Mutations in an antibody Fv designed against a DUF2000 protein

The target is a DUF2000 domain-containing protein from Bacillota, possibly a single domain of it: MKCIMIVDENLPTGIIANTTAALGISLASAVNGLIGKKLLDKDGRTHQGITNIPIPILTLSKEEIKVRYDELLEKQDEDIHVIGFSEIAQKSLNYDDYGVKLLGVSKSEINYLGLCLYGPKKKINKLTGNLKMLR

The site comprises the helical residues Y95, D96, D97, G99, V100, K101, L103, G104 and E109 and the loop residues L93, N94 and V105, a mixture of aliphatic and charged groups. The binder is an antibody Fv, numbered sequentially along each chain.

Starting design: VH: QVQLVQSGAEVKKPGASVKVSCKASGYTFTKSVMNWVRQAPGQGLEWIGWILPKKGITKYNEKFKGRVTMTRDTSISTAYMELSRLRSDDTAVYYCATGSEEDLLLLGYWGQGTLVTVSS VL: DIQMTQSPSSLSASVGDRVTITCKASQNSYNNLAWFQQKPGKAPKALIYSTSILQSGVPSRFSGSGSGTDFTLTISSLQPEDFATYYCQQWRNLVATFGQGTKLEIK

Residues labelled heavy or light belong to the binder, and all others to the target. Initially, heavy CDR-H2 covers V100, L103 and G104, CDR-H3 lies along L93 and D96 to K101, and the light chain meets N94 and D96. All complexes here are modelled, and all outcomes are predictions rather than measurements.

(1) For light N93I+L94F, the predicted verdict is a severely impaired binder. In the starting design both CDR-L3 residues hydrogen-bond to D96 through their backbones, and light L94 also packs against it. The mutant has no reliable docking arrangement, so the loss cannot be traced to a contact or to either mutation. The starting design remains the running best.

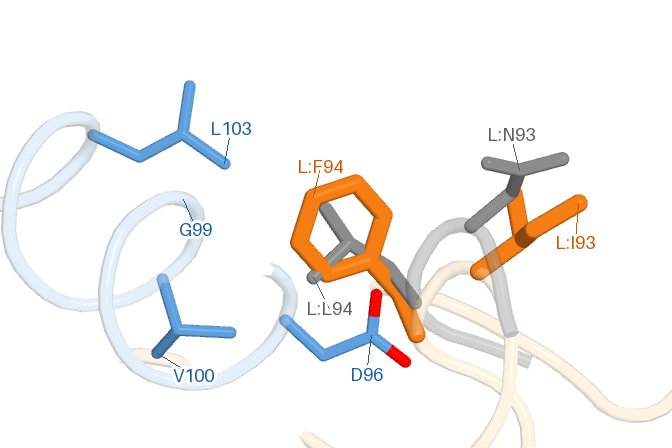
Light N93I+L94F near target D96, G99, V100 and L103, with old side chains gray, new ones orange and target residues blue, as in all close-ups. The close-ups each come from a single predicted structure, whose polar contacts are dashed; some don't hold up in repeat predictions, and the text doesn't count them.

(2) By the calculations, heavy G108L+light Y30S appears to boost binding. Neither position, in CDR-H3 and CDR-L1 respectively, keeps a stable contact with the target before or after. Elsewhere, light N32 gains a hydrogen bond to D96, and the framework residue light Y49 settles against L93. The benefit is presumably indirect, perhaps through loop positioning, and cannot be divided between the mutations. Both enter the running best.

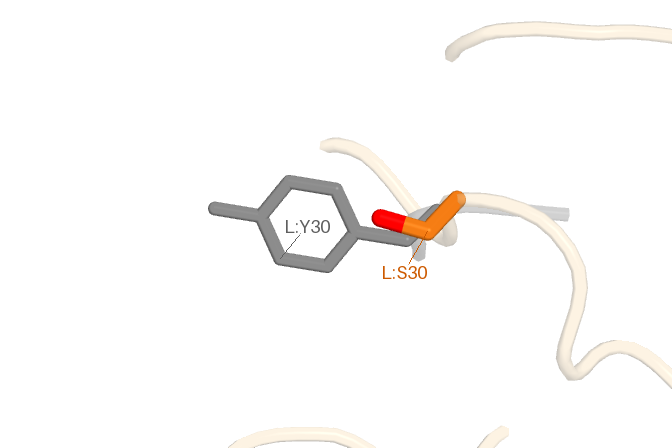
Light Y30S, with no target residue near enough to draw.

(3) The model indicates that heavy L105Y greatly weakens the interface. This CDR-H3 leucine rests against D96 and V100, whereas the tyrosine mutant finds no dependable pose. A larger, rigid ring with a polar tip probably cannot fit the space that leucine fills. Leucine stays.

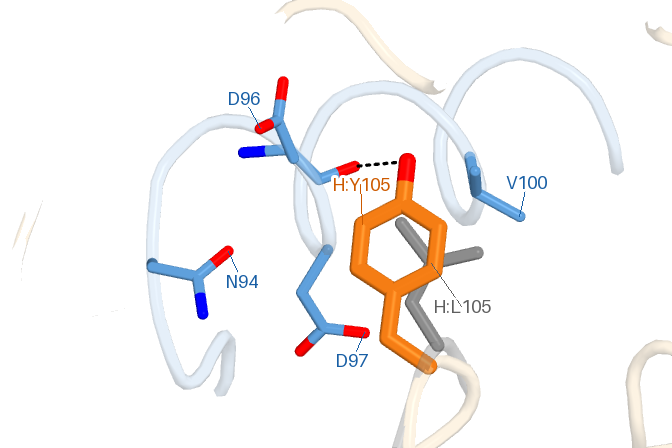
Heavy L105Y with target N94, D96, D97 and V100.

(4) Light S50Y+N93Y yields a binder predicted to be much poorer. In CDR-L2, light Y50 packs on L93, which the serine only grazed, and light Y93 keeps the backbone bond to D96. Light N31 gains a hydrogen bond to N94. However, heavy V33 leaves V100, heavy D103 leaves L93, and heavy L104 loses its backbone bond to D97. The added light-chain bulk may displace the heavy chain, and neither mutation is kept.

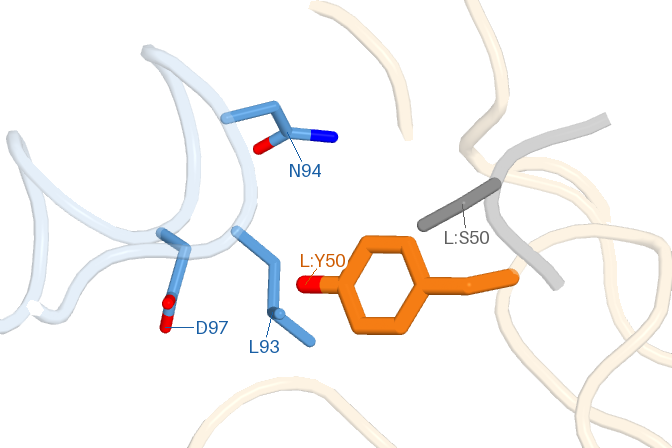
Light S50Y with target L93, N94 and D97.

(5) In the modelled complex, heavy L52F+light L94F appears to compromise binding. Each ring reaches further than its leucine: heavy F52 in CDR-H2 adds V100 and G104 to its contact with L103, and light F94 adds G99 and V100. Meanwhile heavy V33 loses V100, and light N32 and light W91 both lose D96. Extra packing at the mutated positions seems to come at their neighbours' expense, and the pair is dropped.

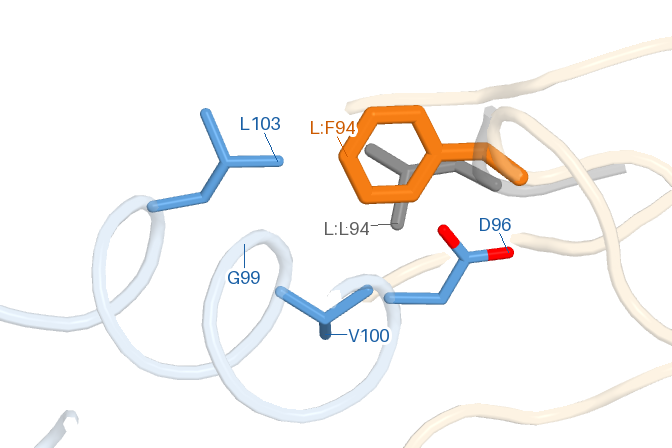
Light L94F with target D96, G99, V100 and L103.

(6) Heavy D103S is predicted to strengthen the interface. The CDR-H3 aspartate packs on L93 but places its negative charge near that of D97. Serine keeps the packing without the charge, so relief of repulsion is the likely explanation. The mutation joins the running best.

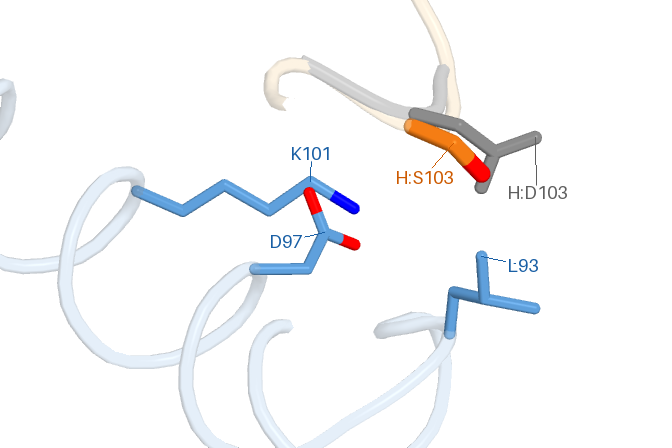
Heavy D103S with target L93, D97 and K101.

(7) For heavy K55N+light N32S, the computed verdict is an improved binder. In CDR-H2, the lysine's packing on G104 gives way to a hydrogen bond from asparagine to the backbone of L103, an interaction well suited to a short amide. In CDR-L1, light N32 packed on N94 and bonded to D96; the serine merely brushes N94, and light S30 now bonds to D96 instead. Light L94 also extends its packing to G99 and V100. Both mutations are carried forward, although their contributions are not separable.

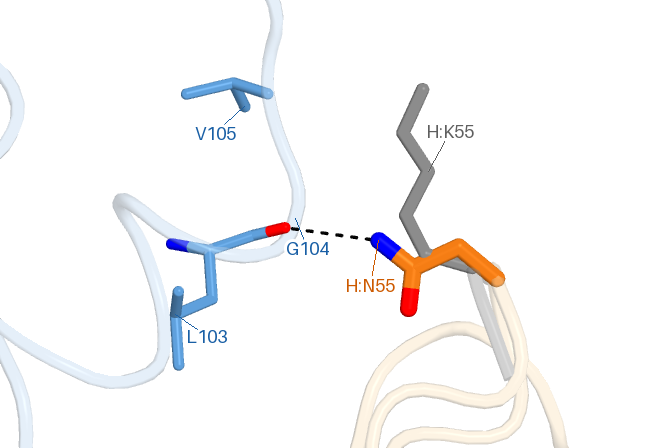
Heavy K55N with target L103, G104 and V105.

(8) According to the predictions, light L94A reduces binding. Alanine preserves the backbone bond to D96 but gives up the packing on D96, G99 and V100, and heavy V33 also loses V100. This single mutation suggests that the leucine side chain contributes in its own right, probably by burying nonpolar surface on the helix. It is retained.

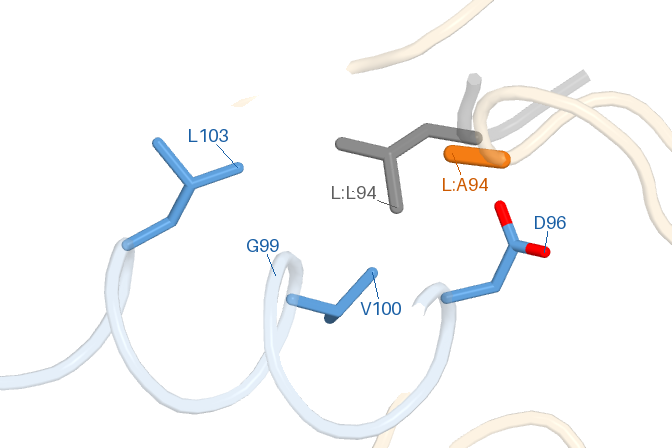
Light L94A with target D96, G99, V100 and L103.

(9) The model has heavy N55H+L105P weakening the interface sharply. Histidine trades the bond to the L103 backbone for a backbone bond and packing at G104, while heavy K54 loses both of those contacts with G104. Proline touches D97 in place of D96 and V100, and heavy S103 leaves L93. Competition for G104 and a proline-constrained CDR-H3 are both plausible causes. The running best is unchanged.

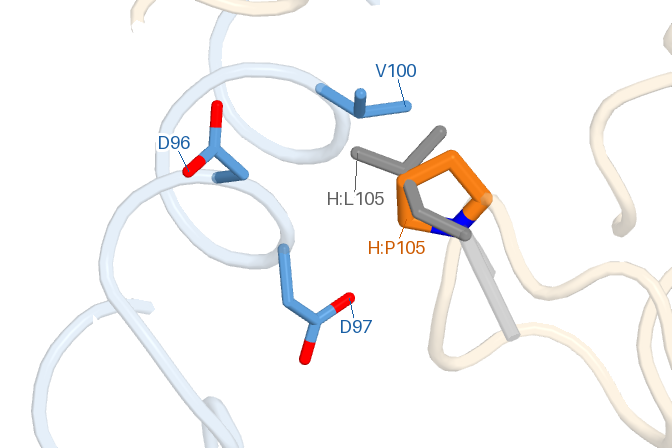
Heavy L105P with target D96, D97 and V100.

(10) Heavy V33K+light S30F gives a binder predicted to be badly impaired. The CDR-H1 valine packed on V100 and the serine bonded to D96, but the mutant cannot be placed with confidence. Lysine brings charge to a nonpolar contact, and phenylalanine lacks the serine's hydroxyl, so either could be responsible. Neither is adopted.

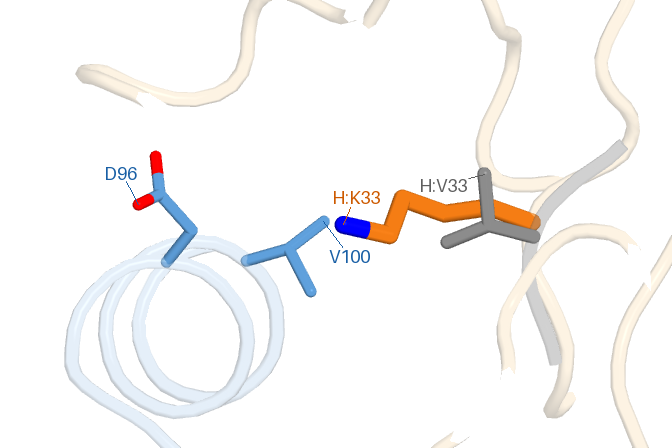
Heavy V33K, with the mutant superimposed on the earlier design's pose, beside target D96 and V100.

(11) As computed, heavy E102R+light L94K appears to compromise binding severely. Heavy R102 maintains the CDR-H3 backbone bond to K101. Light K94 keeps its backbone bond to D96, but its packing shifts from D96 to L103, with G99 and V100 still covered. Heavy V33 and heavy K54 lose their packing on V100 and G104, respectively. Positive charge near K101, or on the aliphatic patch, may be unfavorable; the pair does not show which. Both are discarded.

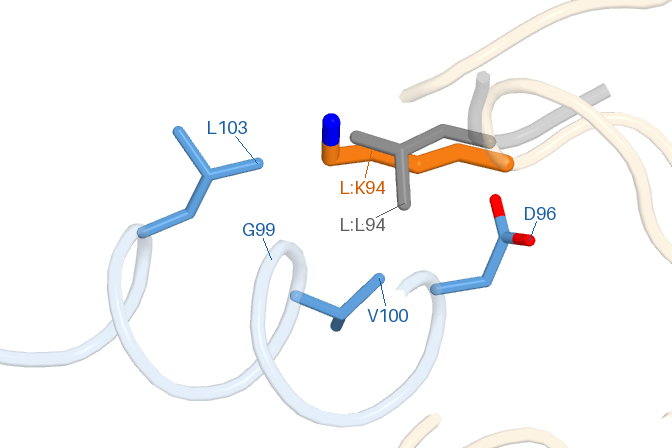
Light L94K with target D96, G99, V100 and L103.

(12) The model indicates that light N93G leaves the interface about as strong as before. Glycine makes the same backbone bond to D96, which suggests that the asparagine side chain adds little. With no gain, the running best keeps asparagine.

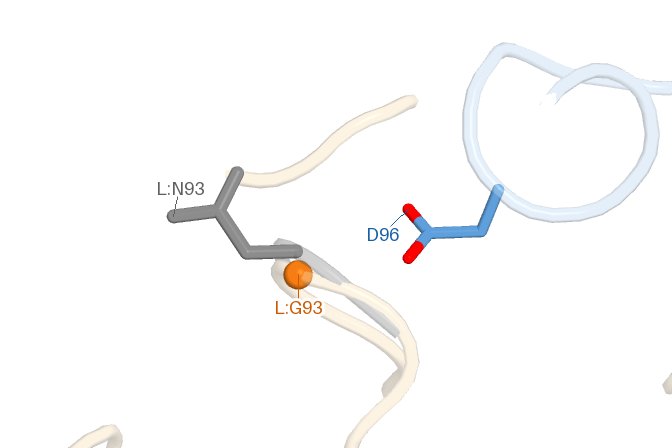
Light N93G with target D96.

(13) For heavy L106Y+light N31D, the prediction is an impaired binder. The CDR-H3 tyrosine exchanges leucine's packing on L93 for a hydrogen bond to N94, while light position 31 only skims N94 with either residue. Heavy V33 loses V100, heavy S103 loses L93, and heavy L104 loses its bond to D97. The new bond apparently fails to offset these losses, though added negative charge near an acidic site may also matter. The pair is not kept.

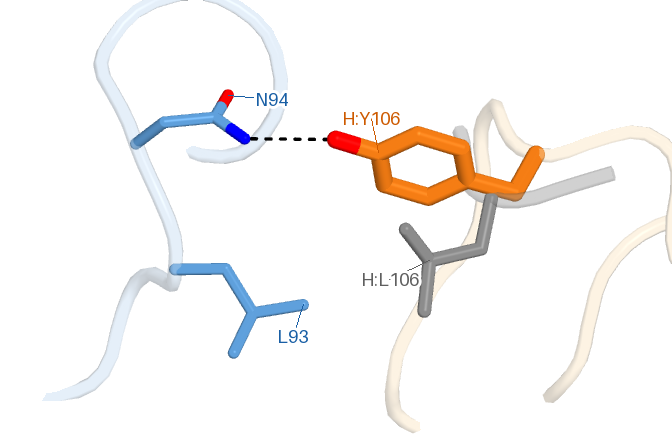
Heavy L106Y with target L93 and N94.

(14) By the calculations, heavy I57V+light R92N appears to be neutral. The shorter valine in CDR-H2 retains only a glancing contact with L103, and light position 92 in CDR-L3 stays at the margin of D96. Both positions seem peripheral, and the running best stands.

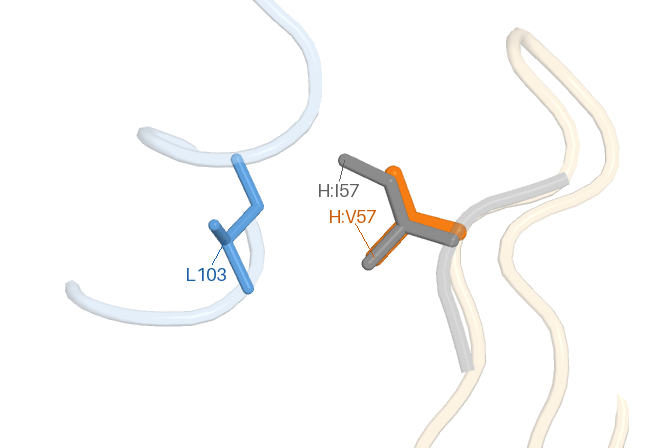
Heavy I57V with target L103.

The best design overall is mutant 7, which combines heavy K55N+D103S+G108L with light Y30S+N32S. It has a confidently modelled interface and is predicted to bind far better than the starting design.

Final design: VH: QVQLVQSGAEVKKPGASVKVSCKASGYTFTKSVMNWVRQAPGQGLEWIGWILPKNGITKYNEKFKGRVTMTRDTSISTAYMELSRLRSDDTAVYYCATGSEESLLLLLYWGQGTLVTVSS VL: DIQMTQSPSSLSASVGDRVTITCKASQNSSNSLAWFQQKPGKAPKALIYSTSILQSGVPSRFSGSGSGTDFTLTISSLQPEDFATYYCQQWRNLVATFGQGTKLEIK

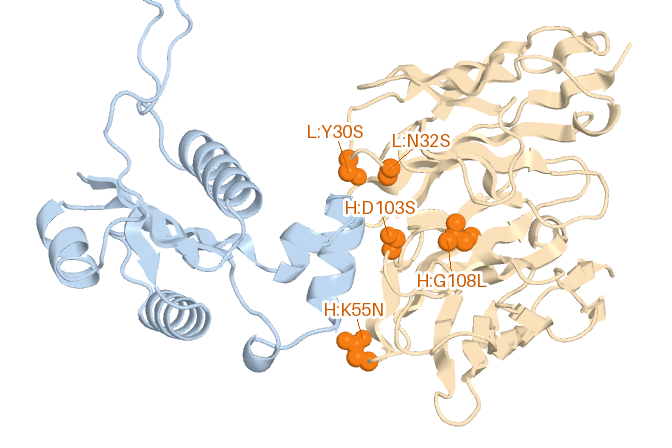
The whole final complex, with the target pale blue, the binder pale orange and side chains that differ from the start as orange spheres.

The predictions favor moderately sized nonpolar side chains over the target's aliphatic surface. Heavy V33, L104 and L105 and light L94 surround V100; heavy L52 and I57 cover L103; and heavy W50 spans both. Heavy L106 and light Y49 cover L93. The clearest preferences are for leucine over tyrosine at heavy 105 and over alanine at light 94.

Among polar contacts, the favored design uses the backbones of light 93 and 94 to bond to D96, of heavy 104 to D97, and of heavy 102 to K101. Light S30 adds a bond to D96, against which light W91 packs. Heavy N55 and K54 bond to the target backbone at L103 and G104, and heavy K54 also forms a salt bridge with E109. Near D97, the models prefer neutral serine to aspartate at heavy 103. They disfavor mutants that add aromatic bulk at the interface, place lysine against V100 or put proline at heavy 105, although most of that evidence comes from paired mutations.